# Reading a minibinder's interface with a Methanosarcina thioredoxin domain-containing protein

The surface this binder comes to cover is a patchwork of helices and loops, with charged and nonpolar side chains mingled. It belongs to a thioredoxin domain-containing protein from Methanosarcina, and the sequence may represent just one domain.

Target sequence: MKRLHKIQDKERVSFSFPLFSKKPLFILTIFCFLLFSSGCTDNSGNEAEFVEVTKDINDSGSGAELVEVTNLSQIDEALTKGPVVLKLGSKGCIPCKEQEEVLSELLPIYQDSASIMLIDIKEYPEFATTFGVRVIPDTCIIEGIEDGKYMYMRQDGSKSSERASARFLGVVDKETLSETLEKALESRNTGE

Starting binder: RQKEIKRIIRKIKAKLKRLKYLLEELEEEEDEETAEIIIEGIEELIETIKKDIKELKENMQELQ

Backbone model:
């Protein structure tokens, strides 16, 4: 019947979280609402046109689109051709849509050397478990396969079989993704 | 010169936006394991911002 009271003394740190979450949060919620409302009122007939305009602009390309993953073997097949940029998210997730816009900008640049693929974890919750995804959008760059494991490229140019050490949480900018993807491309050309 | 400085600033701004998002997710997260994952993501993001600031300093000294 022994106790570690000294550990309990450090628990008094409870202070900072409760104070923060009570009041100032309201302002952040209003900010998010204002941005969303502005977008919605203006495009009652134009939402379909956004999708079509994107495809029309890219018609001279090989018809490349962001690939939705419905079977994990699609990733393995894509890796025979080049590295894979894999984003996990959902269709109702606003930051996930922002991430897809960034990925769409990368696609015409990299479509001949890499694959850009999407997983919808609401439609395929088993894939969220497979990749250990708890926060979306979640993006990683798979450089290749070694010993039956995916090898993920980190932003610093190192590889790891541990996805948690290499994935990006939240909306990742185009330059960070491009730099990391370029390192994956270089890795395949020199060592693989 | 100004072009490279603007590029670096754009990278920092994007990372600050991502940092804000992760902090908002952390504030609402009730699961301790998920919160720890978000904290690790924040730490990694801050390190990359530090690297960008170092690059910015180097480019600004070249303007002198």
């Amino acid at each position: 019947m022994k106790r570690l009271h000294k550990i309990q003394d450090k628990e008094r740190v409870s202070f900072s979280f409760p104070l923060f979450s009570k009041k100032p949060l309201f302002i952040l919620t209003i900010f998010c609402f204002l941005l969303f409302s502005s977008g919605c009122t203006d495009n009652s007939g134009n939402e379909a046109e956004f999708v079509e305009v994107t495809k029309d602009i890219n018609d001279s390309g090989s018809g490349a689109e962001l690939v939705e993953v419905t079977n994990l073997s699609q990733i393995d097949e894509a890796l025979t051709k080049g590295p894979v940029v894999l984003k996990l998210g959902s269709k109702g997730c606003i930051p996930c849509k922002e991430q897809e816009e960034v990925l769409s900008e990368l696609l015409p640049i990299y479509q001949d050397s890499a694959s850009i693929m999407l997983i919808d974890i609401k439609e395929y919750p088993e894939f969220a478990t497979t990749f250990g995804v708890r926060v979306i959008p979640d993006t990683c760059i798979i450089e290749g396969i070694e010993d039956g494991k995916y090898m993920y490229m980190r932003q610093d140019g190192s590889k790891s079989s541990e996805r948690a050490s290499a994935r990006f949480l939240g909306v990742v900018d185009k330059e960070t993704l491009s730099e990391t993807l370029e390192k994956a491309l270089e890795s395949r050309n020199t060592g693989e | 010169r100004q072009k490279e400085i603007k590029r670096i600033i754009r990278k920092i701004k994007a990372k600050l936006k991502r940092l804000k998002y992760l902090l908002e997710e952390l504030e609402e997260e009730e699961d301790e394991e998920t919160a720890e994952i978000i904290i690790e993501g924040i730490e990694e993001l801050i390190e990359t911002i530090k690297k960008d600031i170092k690059e910015l300093k180097e480019n600004m000294q070249e303007l002198q």

Every structure and outcome here is computed, and none is measured. The 64-residue binder has two helices and begins without a reliable placement on the target. Each mutant is made from, and compared with, the incumbent, the best design so far.

## 1. Binder positions 10, 18 and 33

With glutamate in place of Arg10, lysine in place of Arg18 and aspartate in place of Glu33, would you predict a stronger or weaker binder?

Result: Weaker, by prediction. The first helix has one charge reversed and another carried on a different group, while an acid on the second is shortened. Neither design docks reliably, so contacts cannot explain the drop. The starting design stays.

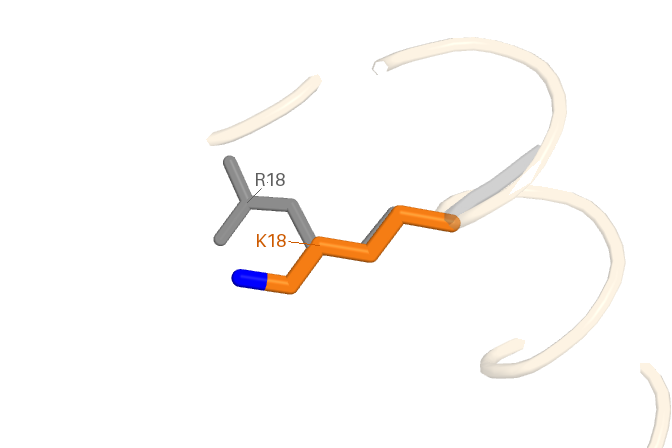
Lysine in place of Arg18, with the old side chain gray and the new one orange; target residues, blue in these close-ups, are too distant to appear here. Each close-up shows one of several predicted models, with close polar atoms joined by dashes; the text follows the consensus of the predictions, so the two can differ.

## 2. Binder positions 14, 34 and 48

What is the predicted binding outcome of asparagine in place of Ala14, serine in place of Thr34 and alanine in place of Thr48?

Result: A predicted reduction. Asparagine and serine generally suit helices less well than alanine, but with no dependable pose, the cause remains unknown. All three edits are dropped.

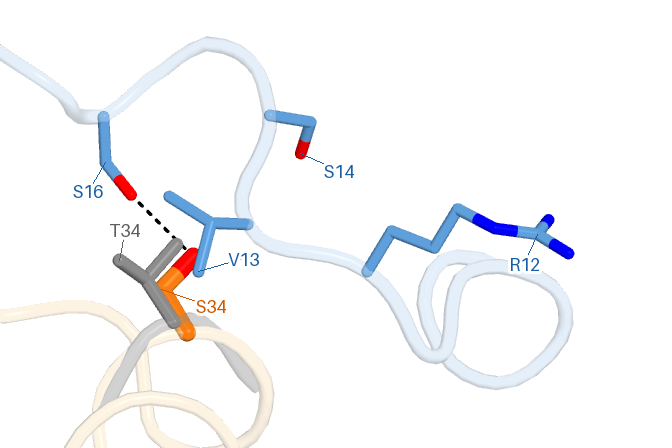
Serine in place of Thr34, with target Arg12, Val13, Ser14 and Ser16.

## 3. Binder position 16

For predicted binding, is phenylalanine in place of Leu16 an upgrade or a downgrade?

Result: Neither; a sideways move in the model. A larger, aromatic side chain on the first helix is not enough to settle the binder onto a site. The incumbent stands.

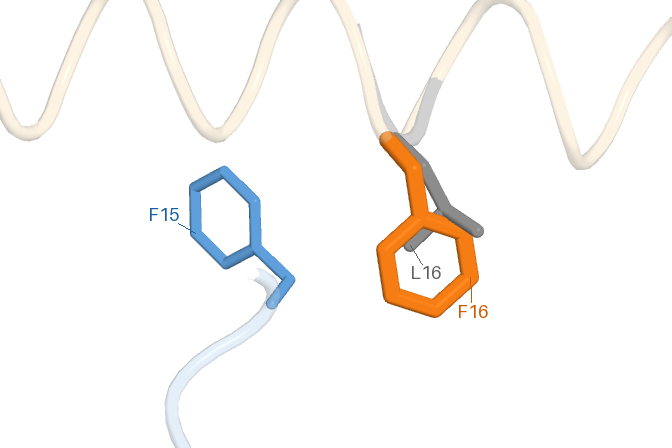
Phenylalanine in place of Leu16, with target Phe15.

## 4. Binder position 61

Would glutamate in place of Gln61 make a stronger or a weaker predicted candidate for binding?

Result: Neither; it seems equivalent in the prediction. This edit adds a negative charge near the end of the second helix, but the binder's placement stays uncertain. It is not kept.

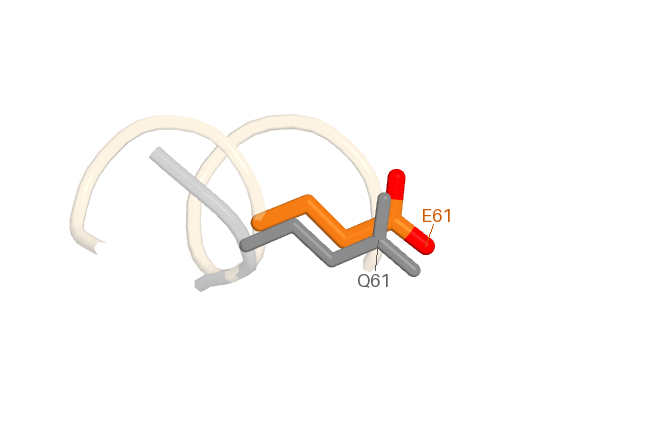
Glutamate in place of Gln61, with no target residue near enough to draw.

## 5. Binder positions 16 and 21

With phenylalanine in place of Leu16 and tryptophan in place of Tyr21, would you expect a stronger or weaker binder?

Result: Much stronger, as modelled. The binder now takes a definite pose, with Trp21 on its first helix lying against target Pro95, Val135 and Gly170. Tryptophan's broad double ring plausibly suits this nonpolar patch, where glycine leaves room for a close approach.

Binder Phe16 makes no lasting contact here and changed little alone, which points to tryptophan as the deciding edit. Tryptophan is never tried alone, however, so the two may cooperate. Both enter the new incumbent.

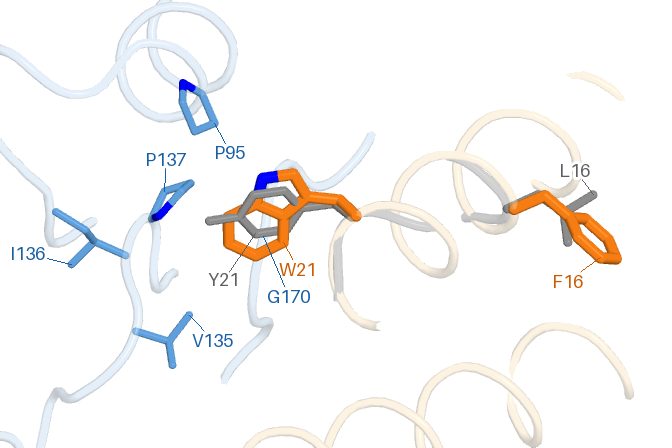
Tryptophan in place of Tyr21 and phenylalanine in place of Leu16, with target Pro95, Val135, Ile136, Pro137 and Gly170.

## 6. Binder position 22

What is the computed binding outcome of phenylalanine in place of Leu22?

Result: A large predicted reduction. Binder Leu22 rests against target Leu169, and with phenylalanine the whole pose becomes unreliable. Both side chains are hydrophobic, so shape is the likely issue: a rigid ring may not fit where branched leucine does. Leucine stays.

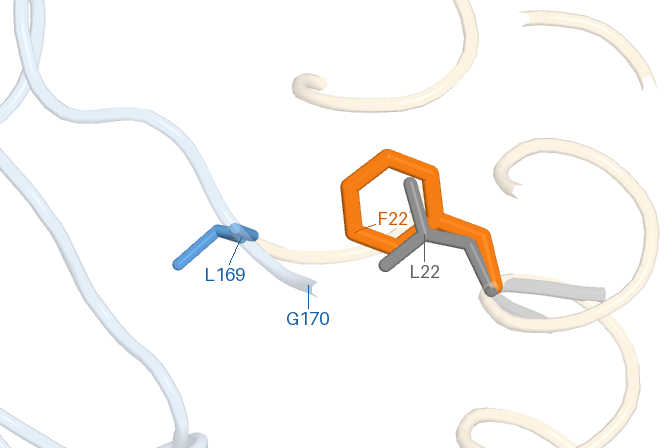
Phenylalanine in place of Leu22, with target Leu169 and Gly170.

## 7. Binder position 33

For modelled binding, is glutamine in place of Glu33 an upgrade or a downgrade?

Result: Neither; a predicted sideways move. Binder Glu33 forms a salt bridge with target Arg134. Neutral glutamine gives that up but still leans on the arginine as the pose shifts, suggesting that this charge pair is dispensable. The incumbent keeps Glu33.

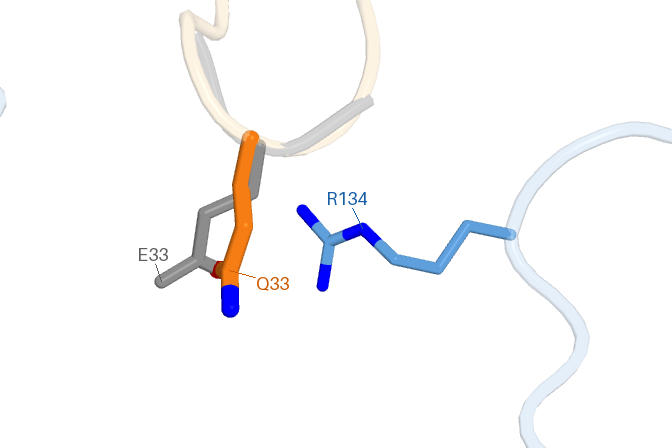
Glutamine in place of Glu33, with target Arg134.

## 8. Binder position 47

Would lysine in place of Glu47 give a stronger or a weaker candidate for binding, as predicted?

Result: Stronger, the prediction suggests. Neither side chain at this second-helix position holds a steady target contact. The pose shifts, binder Thr34 leaves target Arg134, and binder Lys51 loses its salt bridge to target Asp156. These changes do not explain the gain, but Lys47 is carried forward.

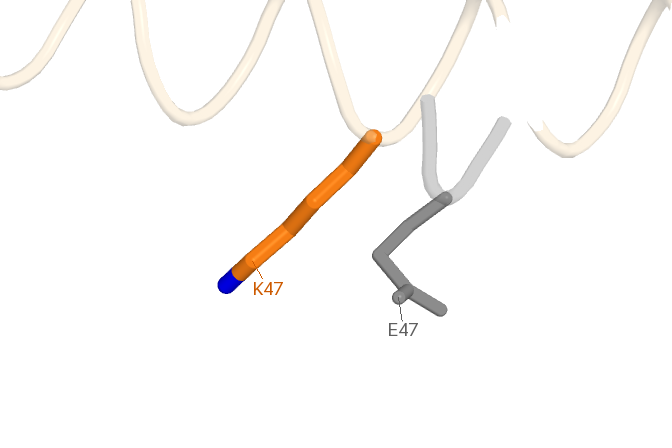
Lysine in place of Glu47, with no target residue in drawing range.

## 9. Binder position 57

With glutamate in place of Lys57, would you predict a stronger or weaker binder?

Result: Stronger, in the calculation. The pose moves again, though neither residue consistently reaches the target. An acid might suit the neighborhood of target Lys23, which binder Glu57 later grazes, but that is conjecture. Glu57 joins the incumbent.

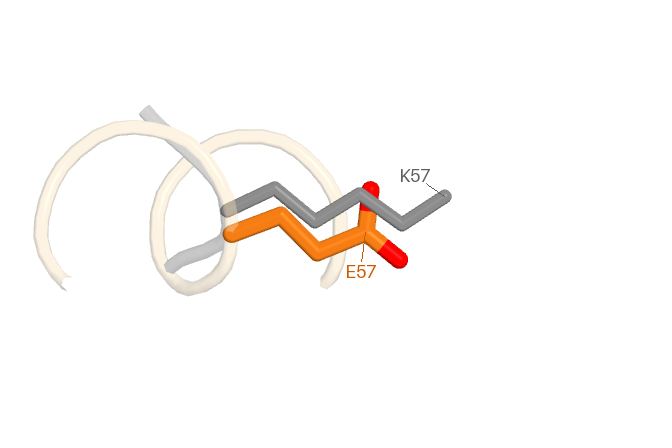
Glutamate in place of Lys57, with no target residue close by.

## 10. Binder positions 14, 39 and 61

What is the expected binding outcome of glycine in place of Ala14, arginine in place of Ile39 and glutamate in place of Gln61?

Result: A predicted improvement. Binder Glu61 forms a salt bridge with target Lys23, where glutamine had no stable partner. Binder Ala14 sat against target Asp173, which the smaller glycine only brushes, and position 39 has no steady contact either way. As the pose shifts, binder Lys11 loses its packing against target Glu179.

The new bridge is an attractive explanation, and the same edit may have done nothing in mutant 4 because that binder had no settled site. Still, no edit is isolated here. All three are kept.

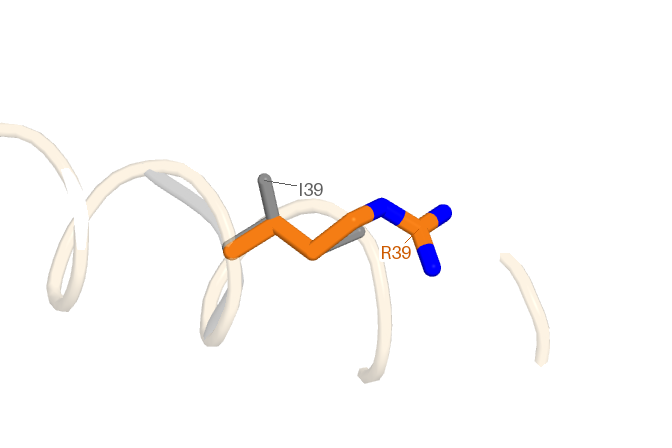
Arginine in place of Ile39, with no target residue near enough to show.

## 11. Binder position 60

For predicted binding, is isoleucine in place of Met60 an upgrade or a downgrade?

Result: Neither; the computed move is sideways. The pose shifts, but neither hydrophobic side chain engages the target consistently, which may be why the swap matters little. Met60 remains.

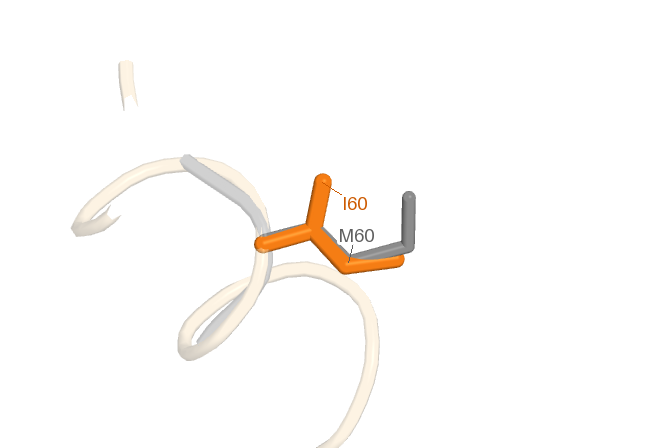
Isoleucine in place of Met60, with no target residue within drawing distance.

## 12. Binder positions 11 and 16

Would isoleucine in place of Lys11 and leucine in place of Phe16 make a stronger or a weaker predicted binding candidate?

Result: Far weaker, the model suggests. In the incumbent, Lys11 lies along target Glu175 and forms a salt bridge with target Glu179, while binder Phe16 now meets target Phe31. The mutant has no trustworthy pose. Isoleucine cannot pair with an acid, and leucine offers no aromatic face, so either loss or both could be responsible. Neither edit is kept.

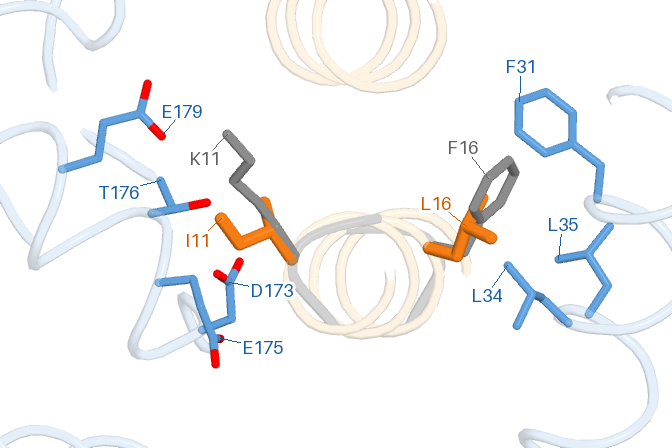
Isoleucine in place of Lys11 and leucine in place of Phe16, with target residues including Phe31, Leu34, Glu175 and Glu179.

## 13. Binder positions 15 and 22

With arginine in place of Lys15 and alanine in place of Leu22, would you expect a stronger or weaker binder?

Result: Much weaker, by prediction. The pose is lost, and with it binder Lys15's hydrogen bond to target Gln155 and its contact with target Thr176. Arginine keeps the charge but has a bulkier tip, while alanine may be too short to reach target Leu169. Together with mutant 6, this hints that position 22 needs leucine's size and shape, though the arginine could share the blame. The incumbent holds.

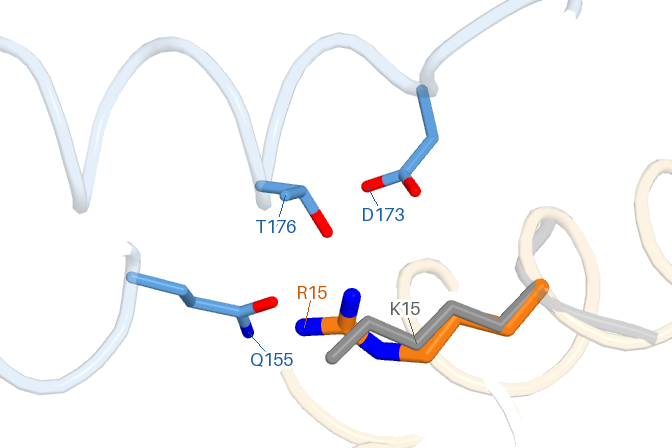
Arginine in place of Lys15, with target Gln155, Asp173 and Thr176.

## 14. Binder positions 17, 18 and 57

What is the modelled binding outcome of tyrosine in place of Lys17, glutamate in place of Arg18 and lysine in place of Glu57?

Result: A steep predicted reduction. In the incumbent, Lys17 forms a salt bridge with target Glu98, and Arg18 hydrogen-bonds to the backbone of target Leu169 while stretching along Gly170, Val171 and Val172. Binder Glu57 just grazes target Lys23 and Ile27.

The mutant no longer docks convincingly. Tyrosine lacks lysine's charge, and glutamate has neither arginine's reach nor its hydrogen-bond donors. These losses are plausible causes, but the three edits cannot be separated, and all are discarded.

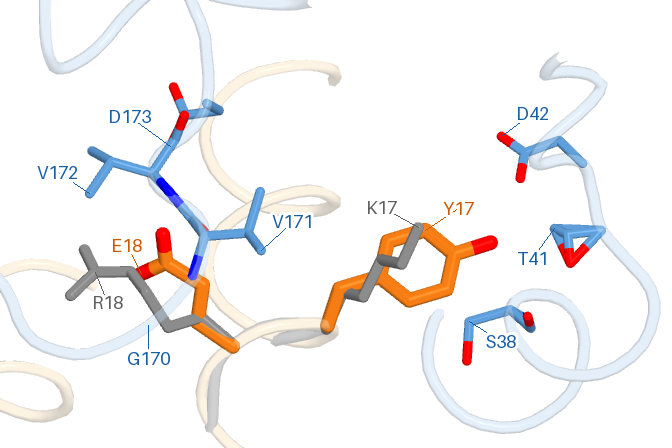
Glutamate in place of Arg18 and tyrosine in place of Lys17, with target residues including Asp42, Gly170, Val171 and Val172.

## 15. Binder positions 37, 57 and 61

For computed binding, is the mutant with glutamate in place of Ile37, lysine in place of Glu57 and glutamine in place of Glu61 an upgrade or a downgrade?

Result: Neither; a sideways move, as predicted. Binder Ile37 rests on target Arg134, whereas glutamate lies against both Arg134 and Arg167 and forms salt bridges with them. Meanwhile, binder positions 57 and 61 lose touch with the target, giving up the bridge to Lys23. The pose shifts, and binder Lys11 regains its packing against target Glu179.

Gains and losses may cancel. Since Lys57 is tolerated here, the first-helix edits look the likelier cause of mutant 14's collapse. The incumbent is unchanged.

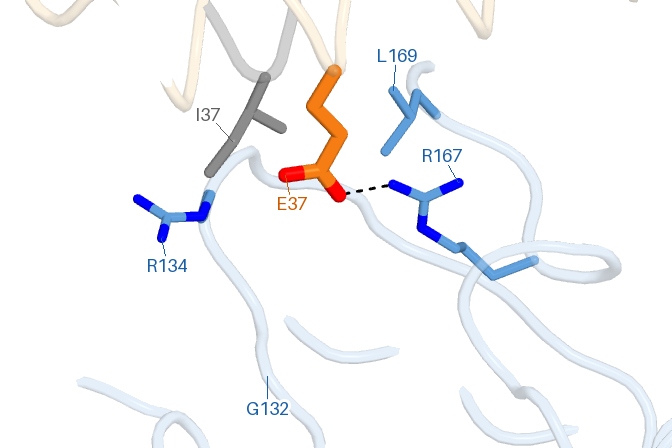
Glutamate in place of Ile37, with target Gly132, Arg134, Arg167 and Leu169.

## What this target wants from a binder

The best design is mutant 10, carrying Gly14, Phe16, Trp21, Arg39, Lys47, Glu57 and Glu61. Its interface is confidently modelled, and its predicted binding is far better than the starting design's.

Final binder: RQKEIKRIIRKIKGKFKRLKWLLEELEEEEDEETAEIIREGIEELIKTIKKDIKELEENMEELQ

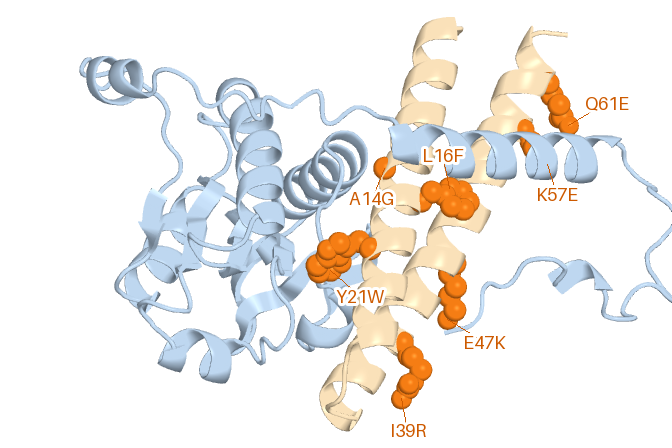
The final complex, with the target pale blue, the binder pale orange and the side chains that differ from the start as orange spheres.

The predictions favor a first helix that brings well-fitted hydrophobic groups to the target: tryptophan at 21 for target Pro95, Val135 and Gly170, leucine at 22 for Leu169, and probably phenylalanine at 16 for Phe31.

Around these, the model favors long, positive side chains, though none is tested alone. Binder Arg7, Arg10 and Lys11 meet the acidic patch of target Glu175 and Glu179. Binder Lys15 reaches target Gln155, Lys17 pairs with Glu98, and Arg18 follows the loop from Leu169 to Val172.

The rest of the binder appears more forgiving. Its Asp31, Glu33 and Ile37 gather around target Arg134, Ile38 meets Val135, Thr48 touches Gln155, and Glu61 pairs with Lys23. Lysine at 47 and glutamate at 57 are also favored, for reasons the contacts leave unclear.

The predictions argue against a ring at position 22 and against reworking the first helix's contact face, since every such mutant of a docked design loses its pose. They also caution against judging by salt bridges alone, which can come or go with little change in predicted binding.